# Designing a nanobody against the mRNA interferase YoeB

The target is the mRNA interferase YoeB from Candidatus Daviesbacteria. Proteins of the YoeB family are RNA-cleaving toxins of bacterial toxin-antitoxin systems.

Target sequence: MKPMRPKQILYTSHFLRQIKKIPGEEKKLLGKFEKIFRQDCFDCRLKTHKLSGKLDGFWACSVSYKTRILFEVGKDNVVTLNDIGSHDIYK

The binder is a nanobody (VHH) of 117 residues, starting from this sequence: EVQLVESGGGLVQPGGSLTLSCAASGFTFSDYNMAWYRQAPGKKRELVAFITNRDNTLYMDSVKGRFTISRDNAKNSVYLQMNSLRAEDTAVYYCAAGPMFLDPDSWGQGTLVTVSS

The two are predicted to dock like this:
């Protein structure tokens, strides 16, 4: 997968509501995650993979063992963060 | 060169109000997410409020309902309206800018808010 630096990162209102539910320890990992993600959202450390089925067109990546982010890549490498949470985000 | 300049801090009594302003330059303001952080003596700098480039907002629980973050893209400015101030709101308040909310690119120099009788 070729590196992809997002030109712009958009946060949905849903994402911001879900991020409030993330425990403080996981929020510390978010800071480290963000440093990697902003340089290359396909960095191997993020375990980014494309989704299929009802989530076709979406990507998932890992903040930690327990916390994942659901996102889309649009035109001109504009990235939209749609959801954050446990494995339940795949439902 | 990116510059963020805070203003509006001062001494206020409990229950009072202040409006903080942050003037930004050196980047395309409308593309950036903006935040206010604060640092009280002996504590870590903490996020207070965040506003996206699409005007979605997030507040720490202790300020929700009392503080309002807003932005004016025409003036390259972000604001923090602080109402019902309490002693625990005493801190240096910092404006921050970046593509992501927990990893800002740029910080202002800070403006002191003191809430005291």
């Amino acid at each position: 997968m070729k590196p992809m630096r997002p030109k712009q990162i958009l946060y949905t209102s849903h994402f911001l509501r879900q991020i409030k539910k993330i425990p403080g320890e996981e929020k510390k990992l978010l800071g480290k995650f963000e440093k990697i993600f902003r340089q290359d959202c396909f960095d191997c450390r993020l375990k980014t993979h494309k989704l299929s089925g009802k989530l076709d067109g979406f990507w998932a990546c890992s903040v930690s063992y327990k916390t994942r982010i659901l996102f889309e890549v649009g035109k001109d490498n504009v990235v939209t963060l749609n959801d954050i949470g446990s494995h339940d985000i795949y439902k | 060169e990116v510059q963020l300049v805070e203003s509006g801090g001062g001494l206020v009594q409990p229950g009072g109000s202040l409006t903080l302003s942050c003037a930004a330059s050196g980047f395309t303001f409308s593309d950036y997410n903006m935040a206010w952080y604060r640092q009280a003596p002996g504590k870590k700098r903490e996020l207070v409020a965040f506003i996206t480039n699409r005007d979605n907002t997030l507040y720490m629980d202790s300020v929700k309902g009392r503080f309002t973050i807003s932005r004016d893209n025409a003036k390259n400015s972000v604001y923090l309206q602080m109402n019902s101030l309490r002693a625990e709101d005493t801190a240096v308040y910092y404006c921050a800018a970046g593509p992501m909310f927990l990893d800002p690119d740029s910080w202002g120099q800070g403006t002191l808010v003191t809430v005291s009788s």

The site on the target combines a strand, Q8 to Y11, with helical surfaces that include L16, I19, K20, L30, E34, K35, F37 and R38. It offers exposed backbone, hydrophobic side chains and charges to the binder's recognition loops, CDR1, CDR2 and CDR3. Numbering runs sequentially along each chain and follows no antibody scheme.

Every structure and effect described here comes from a computational prediction, not a measurement. Each trial makes one replacement in the working design, the best variant up to that point, and is judged against it.

## Trial 1: T52Y

T52Y yields a binder predicted to grip the target less firmly than the working design. The binder's T52, in CDR2, rests against target Y11. With tyrosine there, the model cannot place the binder reliably, so the new contacts are unknown. A plausible reading is that the position suits threonine closely and has no room for a large ring. T52 stays.

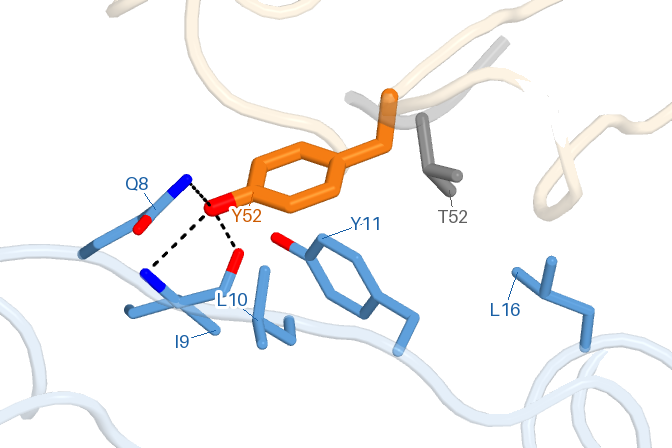
T52Y beside target Q8, I9, L10, Y11 and L16, with the old side chain in gray, the new one in orange and target residues in blue. These views use one predicted model apiece and draw its polar contacts as dashes; the discussion ignores those that don't recur across predictions.

## Trial 2: L102R

Variant L102R behaves in the prediction as a compromised binder. L102, in CDR3, lies against target L30 and E34, and its backbone hydrogen-bonds to E34. Arginine might seem a natural partner for that glutamate, but the variant has no dependable binding geometry. The position probably needs a nonpolar surface against L30, and leucine is retained.

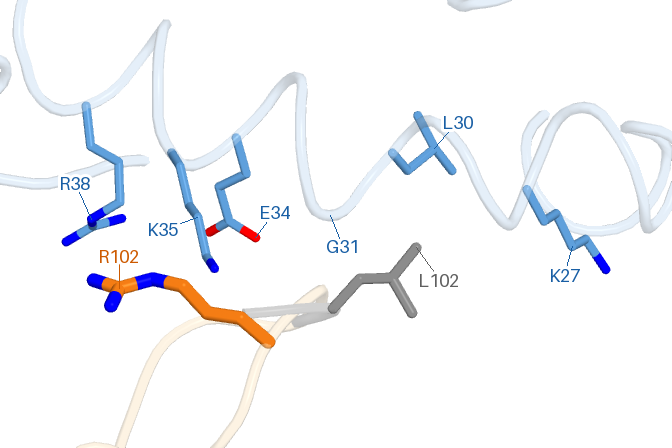
L102R with target K27, L30, G31, E34, K35 and R38.

## Trial 3: N33F

Introduced into the working design, N33F produces a predicted loss in binding. N33, in CDR1, only grazes target I9 and Y11. Phenylalanine could in principle extend that contact, yet the modelled complex becomes uncertain. The ring may be too bulky or too nonpolar for this spot beside the strand, and the replacement is dropped.

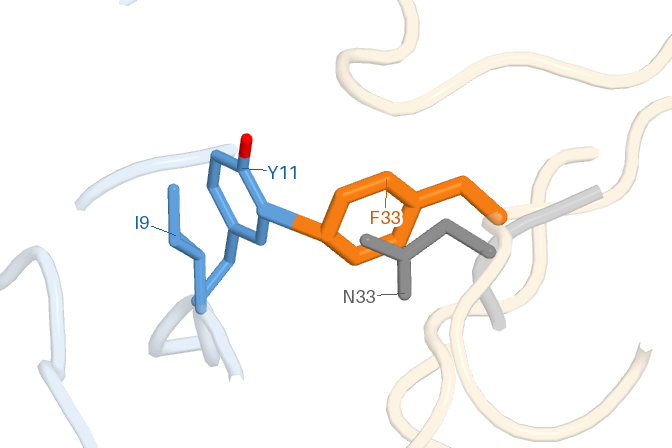
N33F next to target I9 and Y11.

## Trial 4: L58D

L58D is expected to loosen the binder's grip. L58, in CDR2, leans on target L16 and K20, whereas the aspartate variant cannot be positioned with confidence. Lysine has a long hydrocarbon stem as well as a charged tip, so covering that stem and L16 is likely worth more than a possible salt bridge. L58 remains.

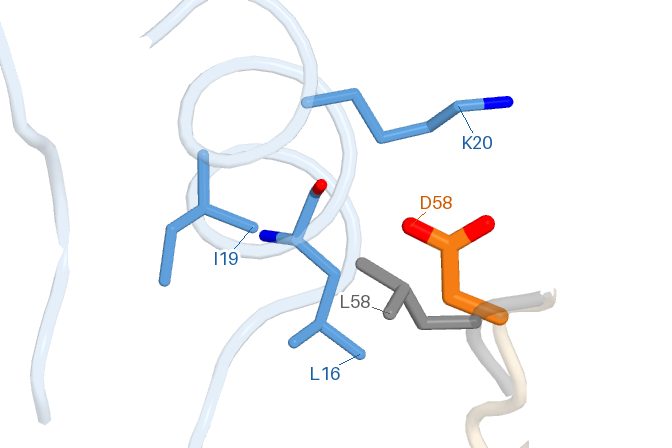
L58D, laid onto the earlier design's pose, with target L16, I19 and K20.

## Trial 5: N56R

Variant N56R is modelled as a poorer binder. N56, in CDR2, hydrogen-bonds to the backbone of target Y11 and touches S13. No trustworthy arrangement emerges for arginine. Its long, charged side chain may be hard to accommodate on this uncharged patch, and the working design is unchanged.

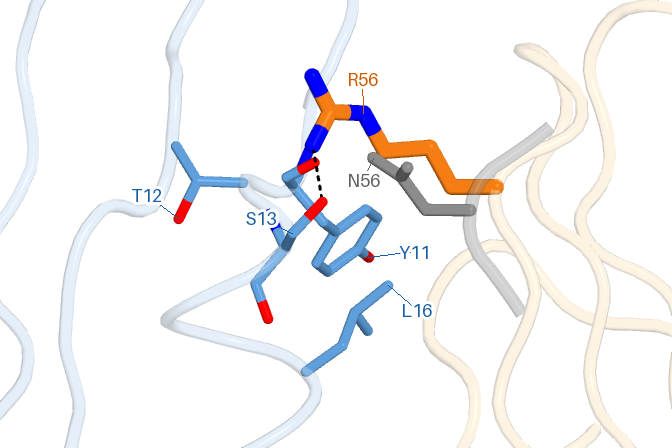
N56R near target Y11, T12, S13 and L16.

## Trial 6: F101I

F101I produces a predicted gain in binding to the target. At this CDR3 position, both residues contact target Y11 and I19 and make a backbone hydrogen bond to Y11, so the contacts alone do not explain the gain. The smaller, branched isoleucine may fit more comfortably while keeping the position hydrophobic. F101I is carried forward.

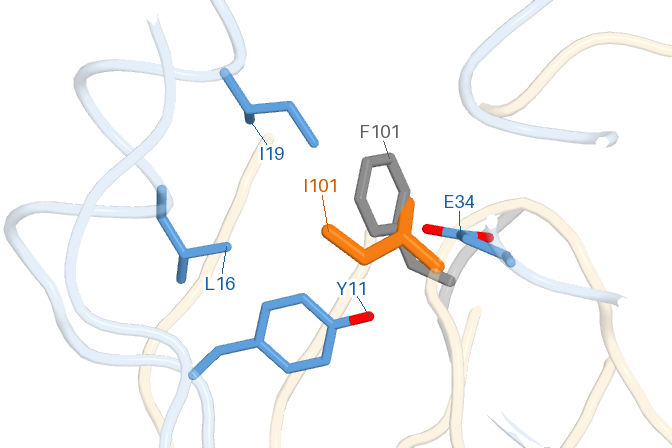
F101I among target Y11, L16, I19 and E34.

## Trial 7: D103W

D103W yields a binder computed to hold the target far less firmly. D103, in CDR3, forms salt bridges with target K35 and R38, sits against K35, and makes backbone hydrogen bonds to E34 and R38. The tryptophan variant has no well-defined placement. The replacement both removes the negative charge facing these basic residues and adds much bulk, and either could contribute to the large loss. D103 is kept.

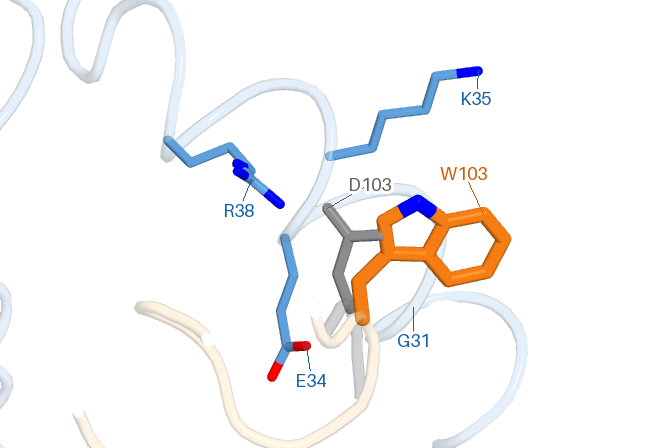
D103W facing target G31, E34, K35 and R38.

## Trial 8: N33S

Variant N33S behaves as a severely compromised binder in the prediction. Although the binder's N33 makes only glancing contact with target I9 and Y11, shortening it to serine leaves the complex unresolved. Since a larger nonpolar residue and a smaller polar one both do worse, asparagine's particular reach and amide group probably matter. A light contact does not guarantee a tolerant position, and N33 stays.

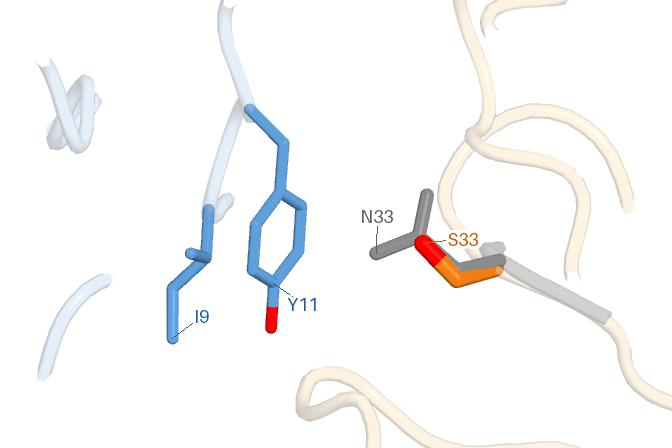
N33S next to target I9 and Y11.

## Trial 9: D105G

Introduced into the working design, D105G produces a computed loss in binding. D105, in CDR3, forms a salt bridge with target R38, while glycine scarcely reaches that residue. Having no side chain to meet R38 may account for the loss, as may the flexibility that glycine adds to a loop. The replacement is set aside.

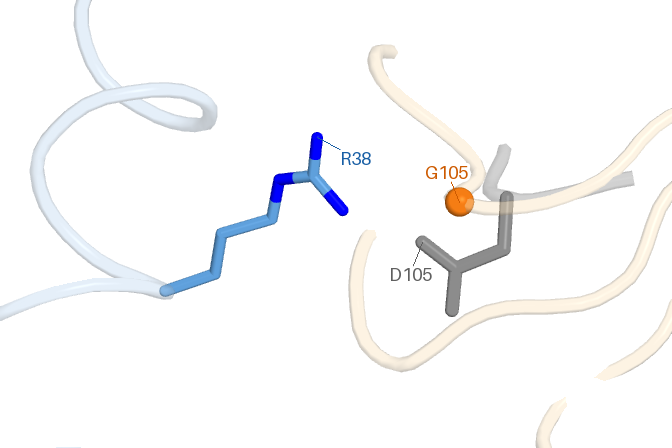
D105G with target R38.

## Trial 10: R54Y

R54Y gives a binder with a weaker predicted grip. R54, in CDR2, lies against target L10. Tyrosine can also pack against leucine, but the model settles on no reliable complex, so the cause is unclear. A flexible arginine may follow this surface better than a rigid ring does. R54 is retained.

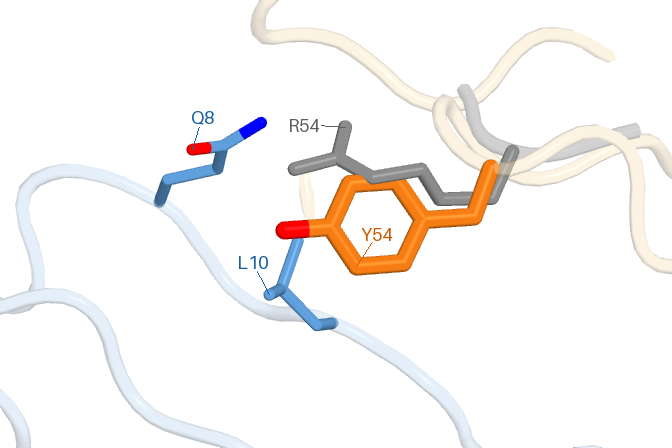
R54Y beside target Q8 and L10.

## Trial 11: D31R

Variant D31R is predicted to be about equivalent to the working design. D31, in CDR1, just brushes target Q8, and arginine brings a positive charge close to target K7. The lack of a clear penalty suggests a position at the rim of the interface, where water can screen the repulsion. With nothing gained, D31 stays.

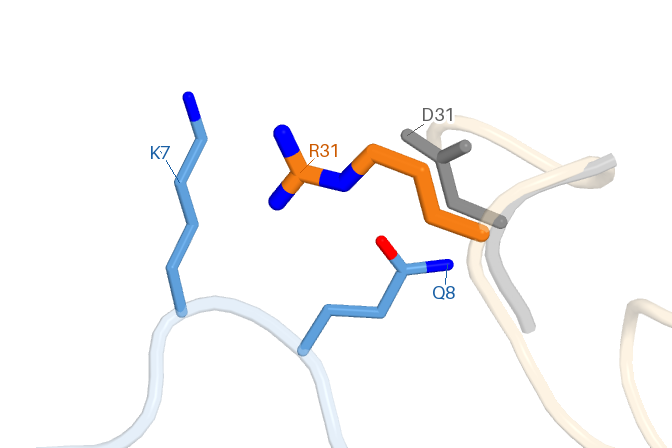
D31R near target K7 and Q8.

## Trial 12: T57Y

T57Y produces essentially no net change in modelled binding. Both threonine and tyrosine at this CDR2 position have only marginal contact with target L16. Elsewhere, binder N33 gains a hydrogen bond to the backbone of target I9, and binder M100 gains contact with target F37, without an overall benefit. The side chain at 57 seems to contribute little, and the replacement is not adopted.

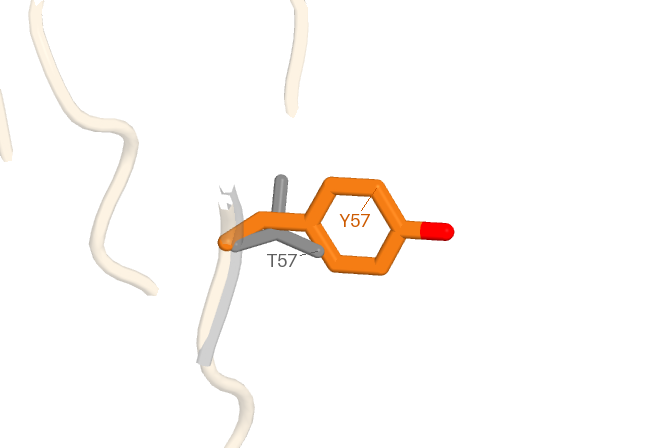
T57Y, with no target residue close enough to be drawn.

## Trial 13: D105Y

D105Y yields a binder expected to grip about as firmly as the working design. Tyrosine trades the salt bridge for packing against target R38, and binder D103 loses its backbone hydrogen bond to that arginine. Along the target strand, binder D31 gains contact with Q8, N53 a hydrogen bond to Q8, and N33 one to the backbone of I9. These changes may offset one another. The working design keeps D105.

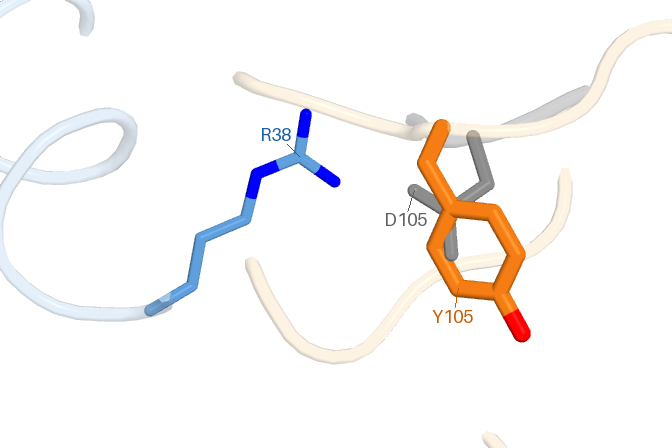
D105Y with target R38.

## Trial 14: D105Q

Variant D105Q behaves in the model much like the working design. Glutamine hydrogen-bonds to target R38 and rests against it, while binder D103 again loses its backbone bond to R38. Taken together, the variants at 105 suggest that a side chain should engage R38 but need not be charged. D105 remains in place.

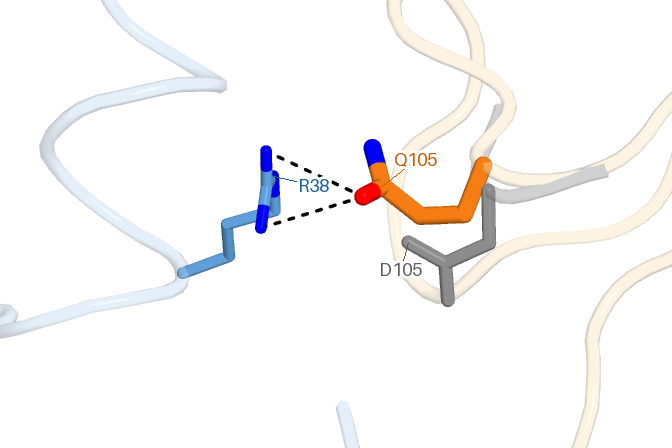
D105Q with target R38.

## Trial 15: P99L

Introduced into the working design, P99L produces a large predicted gain in binding. In CDR3, proline contacts target R38, whereas leucine lies against I9 on the target strand. Binder D31 also gains contact with target Q8, binder N33 a hydrogen bond to the I9 backbone, and binder M100 contact with target F37.

Each of these secondary contacts also appears in a variant with no net benefit. The likelier cause is therefore leucine's hydrophobic fit against I9, perhaps helped by freeing the loop from proline's backbone constraint. P99L joins F101I in the working design.

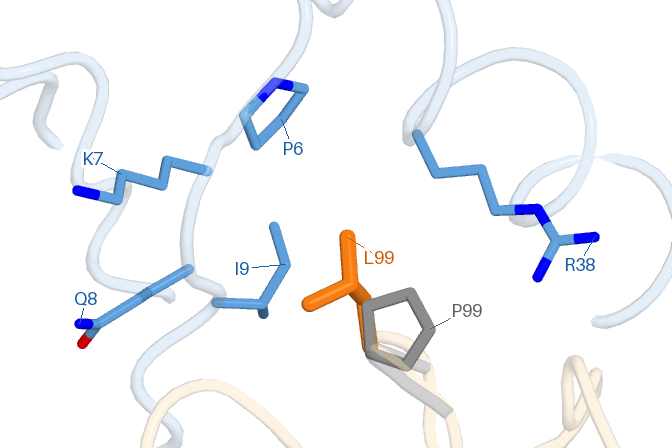
P99L with target P6, K7, Q8, I9 and R38.

## Trial 16: N56L

N56L yields a binder predicted to grip the target more firmly. Asparagine's hydrogen bond to the backbone of target Y11 gives way to leucine's packing against T12 and L16. A polar group must shed water to bond across an interface, so burying nonpolar surface can be the better bargain. Set beside N56R, this suggests that the hydrogen bond is dispensable when a hydrophobic side chain of moderate size takes its place. N56L is carried forward.

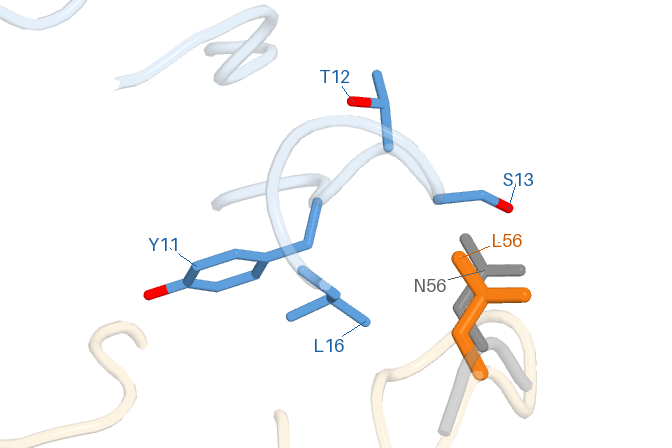
N56L near target Y11, T12, S13 and L16.

## Trial 17: T52V

Variant T52V is computed to be a weaker binder. Valine has nearly the shape of threonine and still meets target Y11, but its neighbours rearrange. Binder S30 gains a backbone hydrogen bond to target Q8, and binder N53 gains contact with L10 and a hydrogen bond to the Y11 backbone. Meanwhile, binder D31 loses its hydrogen bond and packing with Q8, and N33 loses contact with Y11.

With tyrosine also disfavoured, the position seems to need both small size and a hydroxyl, possibly to keep the surrounding loops in order. T52 stays.

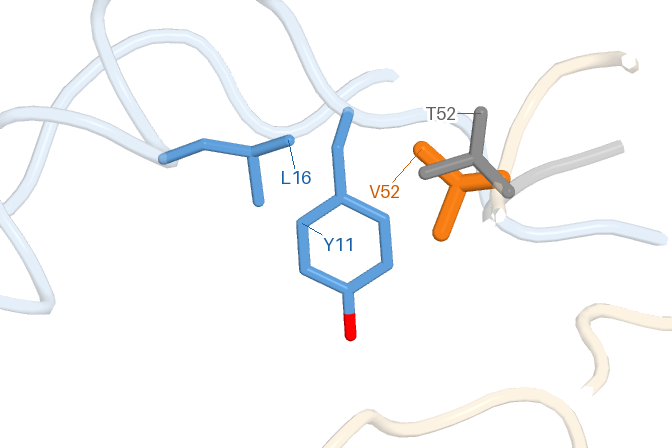
T52V beside target Y11 and L16.

## The design with N56L/P99L/F101I

The best design of the series carries N56L/P99L/F101I. It is predicted to bind far better than the starting design, and its interface is modelled with confidence.

Final sequence: EVQLVESGGGLVQPGGSLTLSCAASGFTFSDYNMAWYRQAPGKKRELVAFITNRDLTLYMDSVKGRFTISRDNAKNSVYLQMNSLRAEDTAVYYCAAGLMILDPDSWGQGTLVTVSS

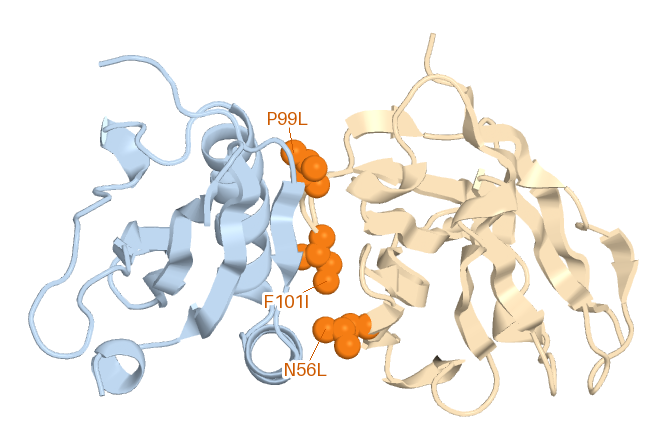
The whole final complex, with the target in pale blue, the binder in pale orange and the side chains of N56L/P99L/F101I as orange spheres.

## What this target wants from a binder

The predictions favour a hydrophobic stretch of CDR3 that spans the target's strand and helical surface. Binder L99 covers target Q8 and I9, M100 reaches I9, E34, F37 and R38, I101 meets Y11, and L102 lies against K27, L30 and E34. Leucine is preferred to proline at 99, and isoleucine to phenylalanine at 101. Next to this stretch, aspartate at 103 pairs with target K35 and R38, while aspartate, glutamine and tyrosine serve about equally at 105.

In CDR2, the predictions favour leucines at 56 and 58 around target L16, threonine at 52 beside Y11, and arginine over tyrosine at 54. In CDR1 they favour asparagine at 33, which bonds to the backbone of target I9 in the final model. Binder positions 31 and 57 each tolerate the one replacement tried.

The changes to avoid, by the same predictions, are arginine at 56 or 102, aspartate at 58, large rings at 33, 52 or 103, and glycine at 105. Even modest changes such as N33S and T52V are disfavoured, which suggests that the target's strand selects for both the size and the polarity of the side chains at these positions.